User: The target is an FHA domain-containing protein from Amycolatopsis, possibly just one domain of it, and the binder is a nanobody.

Target: MDGAGRARLRELPAAGRLVIGRDAGADVALRHDGAASRSHAEITVGADGHVLADLGSRNGTFHNGERVGEPVPLSPGDLIRCGDTVLAVTSGGTPVSAVDGTTRS

Starting nanobody: QVKLEESGGGLVQAGGSLRLSCAASGRTFSLLLMGWFRQTPGKERELVAAIFRRDGYTHYADSVKGRFTISRDNAKSTVYLQMNSLKPEDTAVYYCAAPLKGRPGFYWGPGTQVTVSS

This is the structural model for those sequences.
Amino acid sequence: MDGAGRARLRELPAAGRLVIGRDAGADVALRHDGAASRSHAEITVGADGHVLADLGSRNGTFHNGERVGEPVPLSPGDLIRCGDTVLAVTSGGTPVSAVDGTTRS
Amino acid sequence: QVKLEESGGGLVQAGGSLRLSCAASGRTFSLLLMGWFRQTPGKERELVAAIFRRDGYTHYADSVKGRFTISRDNAKSTVYLQMNSLKPEDTAVYYCAAPLKGRPGFYWGPGTQVTVSS
Repeated sequence: MDGAGRARLRELPAAGRLVIGRDAGADVALRHDGAASRSHAEITVGADGHVLADLGSRNGTFHNGERVGEPVPLSPGDLIRCGDTVLAVTSGGTPVSAVDGTTRS
Repeated sequence: QVKLEESGGGLVQAGGSLRLSCAASGRTFSLLLMGWFRQTPGKERELVAAIFRRDGYTHYADSVKGRFTISRDNAKSTVYLQMNSLKPEDTAVYYCAAPLKGRPGFYWGPGTQVTVSS
């Protein structure tokens, strides 16, 4: 977790859920973003790759500028906005990009 | 469909400035966000800057903060990237990007080469 208050994509746990928000327990901490909710959004690893969902945030979660209603799939290079924070989805070097859905859920 | 056309690239000495322009045409819905990415051979494209239509919010990669400014002319559907204090490390092909409608990914322009000589 980035303790400097900047939001960055980071290595996900091998079991694929990543919570984005202001809460200290969030996997991607937005601690200095007053426009972000405590539990703002999540990225999960599914059979078809990574999926972004809004967790009932006050100001919404935006995928490439579009408000997320239903969960949406992600591709490398996509931009996620929560409050005043923008996160870029990466394809290389991160376990999130490499995790597949082999454990059928 | 969205058509994106970059211009303004070229060769410049370190410390110099360039202004890139990206004209967008086609469906305006896909313009909720516009961005600039760059790519050097052998590396992935990286985000340089983005501007959001809804509120005008701008975002920059750490490597360009304070040197680059993204702006938008809503009347012309044009996005600009003012690049100041250029460094050799800024040498890349710069791509204008706008999101695909209703799905992940972006429309990309053909790119414009920026070369910064030391």

How does the nanobody sit?

Advisor: Every structure and binding effect here is a model prediction, not an experimental finding. Residues are numbered sequentially along each chain, with no antibody scheme.

In CDR1, Leu32 and Leu33 cover the target's loop from Asn64 to Glu66. CDR2 gathers around target Arg81, with Phe52 and Tyr57 against it and Asp55 forming a salt bridge. CDR3 meets target Asn64 and the stretch from Pro73 to Leu79. From the framework, Leu47 touches target Leu79 and Glu44 hydrogen-bonds to target Ser91.

User: Binder Arg54 rests on target Phe62, and binder Phe106 on target Asn64 and Leu79. Briefly: p.Arg54Leu with p.Phe106Tyr, and binding?

Advisor: The pair is predicted to impair it. The mutant has no dependable placement on the target. Tyrosine's hydroxyl may be awkward beside target Leu79, but the two swaps cannot be judged separately. The starting design remains the parent.

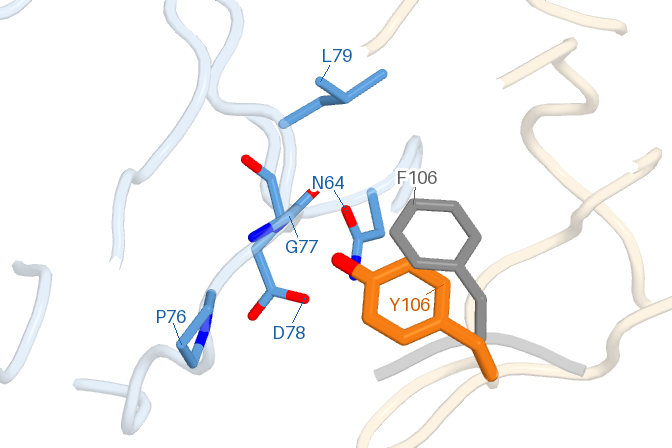
The p.Phe106Tyr swap overlaid on the parent's pose near target Asn64 and Leu79, with the old side chain gray, the new one orange and target residues blue. Dashes in these pictures mark polar contacts in a single prediction; the description keeps to bonds found in a majority of the models.

User: Binder Leu33 touches target Asn64, Gly65 and Leu79, overlapping with Phe106. If p.Leu33Val and p.Phe106Leu were adopted, would they be worth keeping?

Advisor: Yes, predicted binding improves, and this mutant becomes the parent. Val33 retains the same partners, while Leu106 keeps only target Asn64. Binder Pro104 leaves target Pro73 and Leu74, and binder Gly105 loses its backbone hydrogen bond to target Asp78. Smaller hydrophobic side chains may fit more comfortably, but the contacts alone don't explain the gain, and neither swap can claim it.

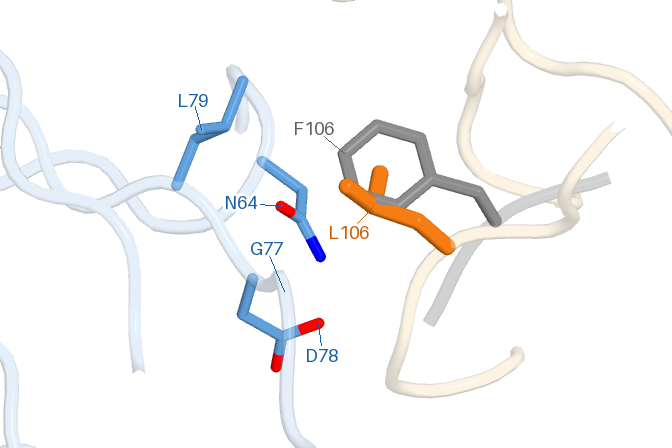
The p.Phe106Leu swap beside target Asn64 and Leu79.

User: Binder Leu32 lies against target Gly65 and Glu66. How does p.Leu32Tyr change affinity?

Advisor: It probably lowers it, so the parent stays. Tyr32 touches the same residues, but the nanobody shifts. Glycine has no side chain, so this surface is largely backbone, and a long, rigid ring may fit it less well than leucine.

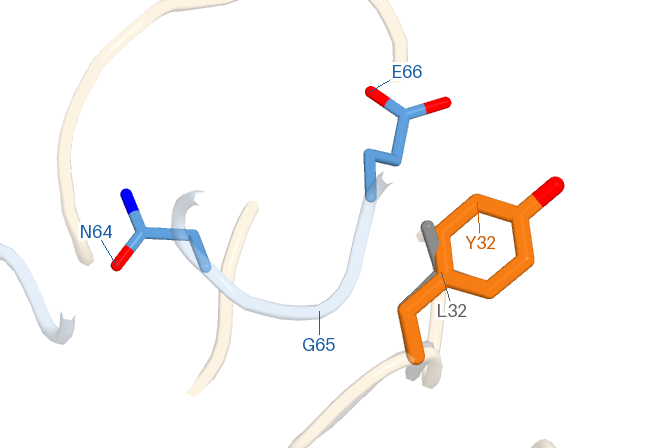
The p.Leu32Tyr swap near target Gly65 and Glu66, with the parent overlaid on the new pose.

User: Binder Leu106 contacts target Asn64. I'm worried p.Leu106Ile might wreck binding. Should I be?

Advisor: Yes, binding is predicted to worsen sharply. The pose moves, Ile106 meets target Gly77 instead, and binder Val33 loses target Gly65. A new backbone hydrogen bond from binder Gly102 to target Glu66 and Pro104's return to target Pro73 don't compensate. Isoleucine branches closer to the backbone than leucine, so shape is the likely problem. Leu106 stays.

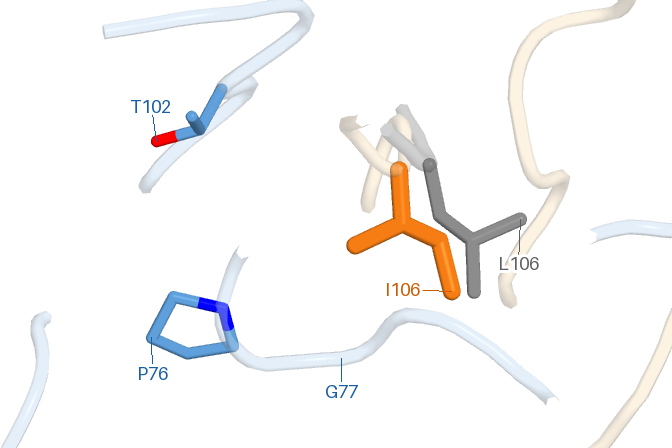
The p.Leu106Ile swap near target Pro76 and Gly77, with the parent overlaid on the new pose.

User: Binder Arg54 leans on target Phe62, close to the like charge of target Arg67. What does p.Arg54Ile do to binding?

Advisor: It has essentially no predicted effect, and is not carried forward. Ile54 still touches Phe62. Removing the positive charge brings no clear benefit, suggesting that any repulsion is mild.

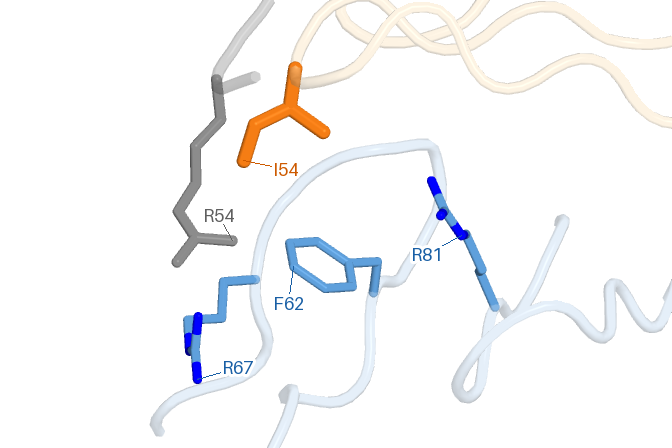
The p.Arg54Ile swap among target Phe62, Arg67 and Arg81.

User: Binder Ala50 only grazes target Leu79. Binder Tyr57 lies against target Arg81 and Asp84 and hydrogen-bonds to the Asp84 backbone. Would p.Ala50Ile with p.Tyr57Ile be worth keeping?

Advisor: No, predicted binding declines steeply, and the mutant finds no reliable pose. Ile50 might crowd the interface, or Ile57 might be a poor substitute for a flat ring beside the arginine. Either could be responsible, and both are dropped.

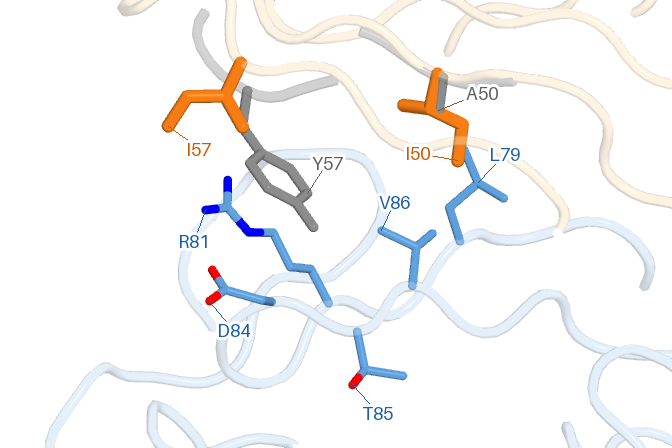
The p.Tyr57Ile and p.Ala50Ile swaps overlaid on the parent's pose near target Leu79, Arg81 and Asp84.

User: Binder Phe52 spans target Gly65, Arg81 and Val86, and Tyr57 flanks that same arginine. How does p.Phe52Leu with p.Tyr57Phe change affinity?

Advisor: It probably lowers it greatly, so the parent stands. The model cannot place this mutant with any certainty. It lacks both the ring at 52 and the hydroxyl at 57, and this result alone cannot say which matters.

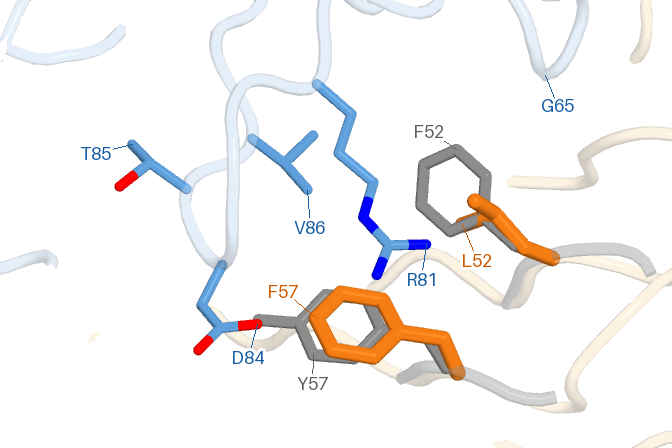
The p.Tyr57Phe and p.Phe52Leu swaps overlaid on the parent's pose near target Gly65, Arg81, Asp84 and Val86.

User: What about changing only Phe52, with those same partners? Should p.Phe52Asn worry me?

Advisor: Yes, binding is predicted to be far worse, with no trustworthy pose. An aromatic ring can lie against arginine's flat, charged end while covering a hydrophobic neighbour like target Val86. Small, polar asparagine presumably does neither well. Phe52 is retained.

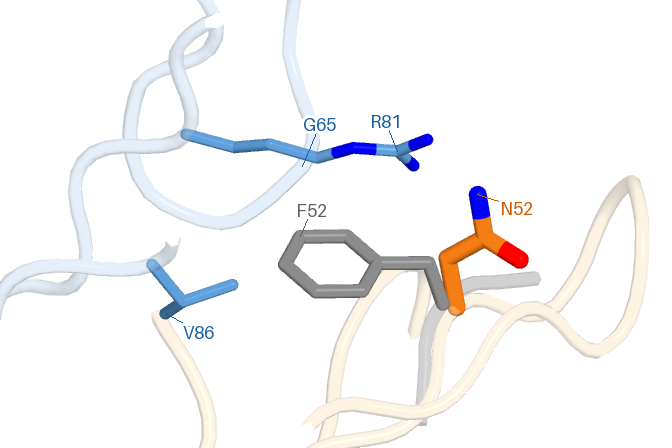
The p.Phe52Asn swap overlaid on the parent's pose near target Gly65, Arg81 and Val86.

User: Binder Asp55 makes the salt bridge to target Arg81. Briefly: p.Asp55Ser and binding?

Advisor: It is predicted to impair it severely, so Asp55 stays. No convincing docked arrangement emerges. Serine is shorter and uncharged, which suggests that pairing the arginine with a negative charge helps anchor CDR2.

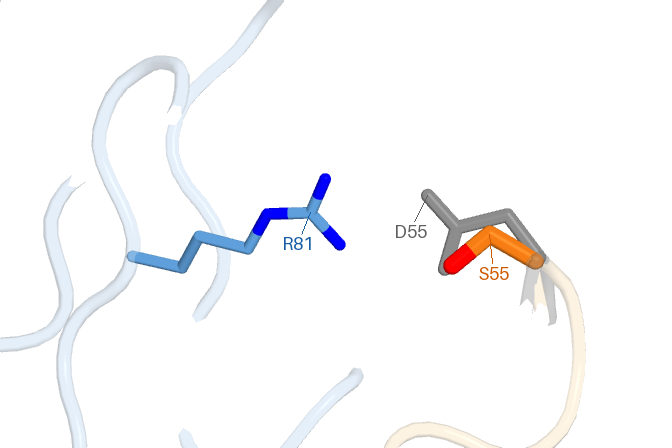
The p.Asp55Ser swap overlaid on the parent's pose beside target Arg81.

User: Back to binder Arg54, on target Phe62 and near target Arg67. Would p.Arg54Phe be worth adopting?

Advisor: Not especially; predicted binding barely changes, and the parent stays. Phe54 makes no consistent target contact, while binder Leu47 picks up target Ala88. With arginine, isoleucine and phenylalanine faring alike, position 54 seems to contribute little.

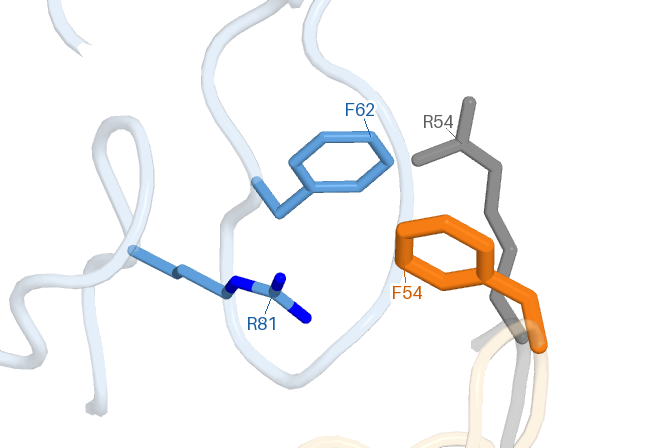
The p.Arg54Phe swap near target Phe62 and Arg81, with the parent overlaid on the new pose.

User: Binder Pro99, in CDR3, just brushes target Asn64 in this parent. How does p.Pro99Ile change affinity?

Advisor: It probably lowers it a great deal, and the swap is discarded. The mutant's position on the target is uncertain. A bulky, branched side chain may lack room against the Asn64 loop, or may distort CDR3.

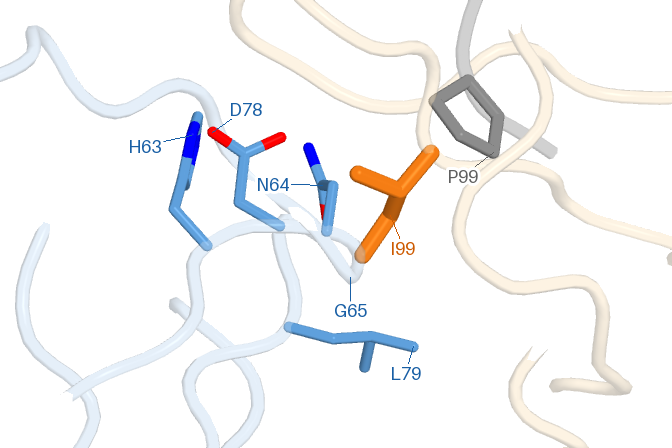
The p.Pro99Ile swap overlaid on the parent's pose near target His63, Asn64 and Gly65.

User: Binder Leu106 also touches target Asn64. Could p.Leu106Trp wreck binding?

Advisor: Yes, the prediction is much worse, with no settled pose. The starting phenylalanine fits here, but tryptophan's double ring is probably too large for the space by target Asn64 and Leu79. Leucine remains.

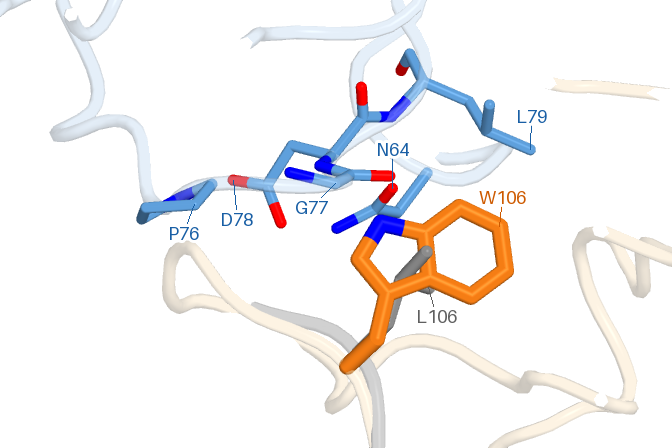
The p.Leu106Trp swap overlaid on the parent's pose near target Asn64, Gly77 and Leu79.

User: Binder His59 sits against target Val86. In brief, p.His59Asn and binding?

Advisor: There is no real predicted effect, so His59 is left in place. Asn59 reaches Val86 too, suggesting that this contact doesn't require a ring.

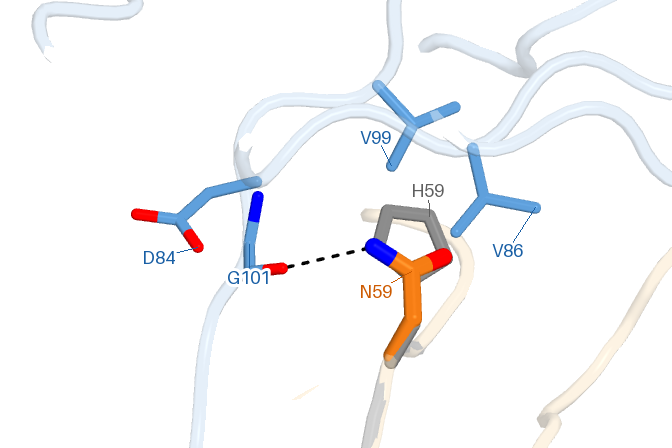
The p.His59Asn swap near target Asp84 and Val86, with the parent overlaid on the new pose.

User: Binder Tyr57 has its ring on target Arg81 and Asp84, plus the hydrogen bond to the Asp84 backbone. Would p.Tyr57Phe alone be worth keeping?

Advisor: Yes, predicted binding improves, making this the new parent. Phe57 keeps both partners without the hydrogen bond, and the pose shifts. Losing the hydroxyl may free the ring to settle better. This also points to Leu52 as the likely trouble in the earlier mutant containing Phe57.

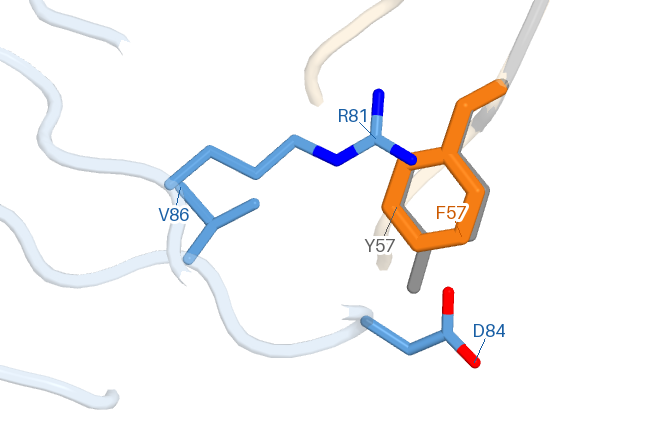
The p.Tyr57Phe swap near target Arg81, Asp84 and Val86, with the parent overlaid on the new pose.

User: Binder Phe52 now covers target Gly65, Arg81 and Val86, and Phe57 covers Arg81 and Asp84. How does p.Phe52Ser with p.Phe57Lys change affinity?

Advisor: It probably lowers it drastically, and neither swap is kept. The model offers no credible pose. Both rings are gone, and lysine could bring a positive charge beside target Arg81, though the individual effects can't be separated.

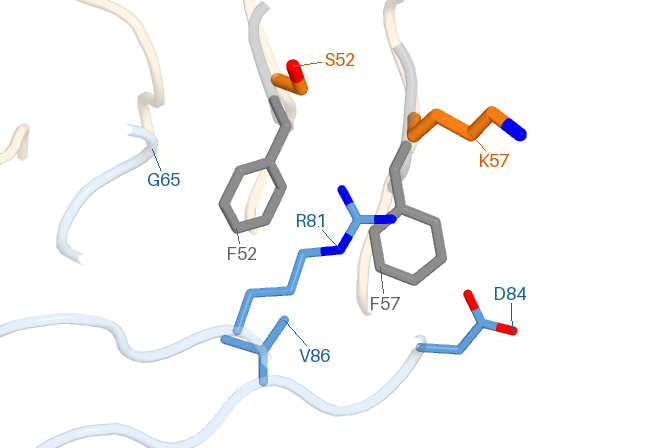
The p.Phe57Lys and p.Phe52Ser swaps overlaid on the parent's pose near target Arg81, Asp84 and Val86.

User: Binder Pro99 rests against target Asn64 in the current parent. I'm worried p.Pro99Gly might ruin binding. Should I be?

Advisor: No, it is predicted to enhance it, and the swap is kept. Gly99 hardly contacts Asn64, but the pose shifts and binder Gly102 gains a backbone hydrogen bond to target Glu66. Glycine may give CDR3 room and freedom to settle, consistent with isoleucine's poor showing here. That bond also appears in the unfavorable Ile106 mutant, so it is no guarantee of improvement.

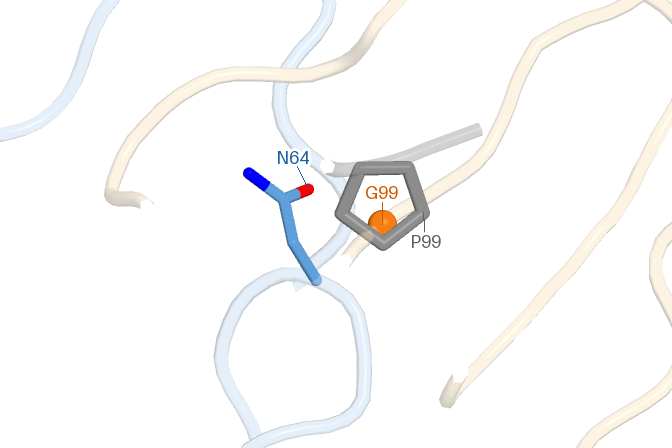
The p.Pro99Gly swap beside target Asn64.

User: Which design is best overall?

Advisor: That last mutant, carrying p.Leu33Val, p.Tyr57Phe, p.Pro99Gly and p.Phe106Leu. It is predicted to bind far better than the start, though confidence in its interface is only moderate.

Final nanobody: QVKLEESGGGLVQAGGSLRLSCAASGRTFSLLVMGWFRQTPGKERELVAAIFRRDGFTHYADSVKGRFTISRDNAKSTVYLQMNSLKPEDTAVYYCAAGLKGRPGLYWGPGTQVTVSS

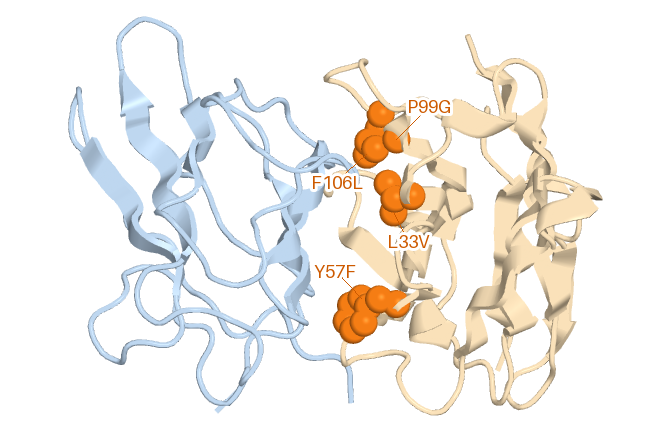
The final complex, with the target pale blue, the binder pale orange and side chains that differ from the start as orange spheres.

User: So what does this target want from a binder?

Advisor: The predictions favor surrounding target Arg81 with phenylalanines at binder positions 52 and 57 and an aspartate at 55. Every mutant lacking the ring at 52 or the acid at 55 fares much worse, whereas 57 does better without its hydroxyl.

Along the target's Asn64 to Glu66 loop, they favor modest side chains: leucine at binder 32, glycine at 99, and the jointly introduced valine at 33 and leucine at 106. The CDR3 backbone supplies hydrogen bonds to that loop. Framework Phe37 and Leu47 cover target Leu79, and Glu44 bonds to target Ser91, though no swap tests them. Binder positions 54 and 59 appear tolerant.

The predictions argue against tyrosine at 32, isoleucine at 99, and isoleucine or tryptophan at 106. Around this loop, fit seems to matter more than added bulk.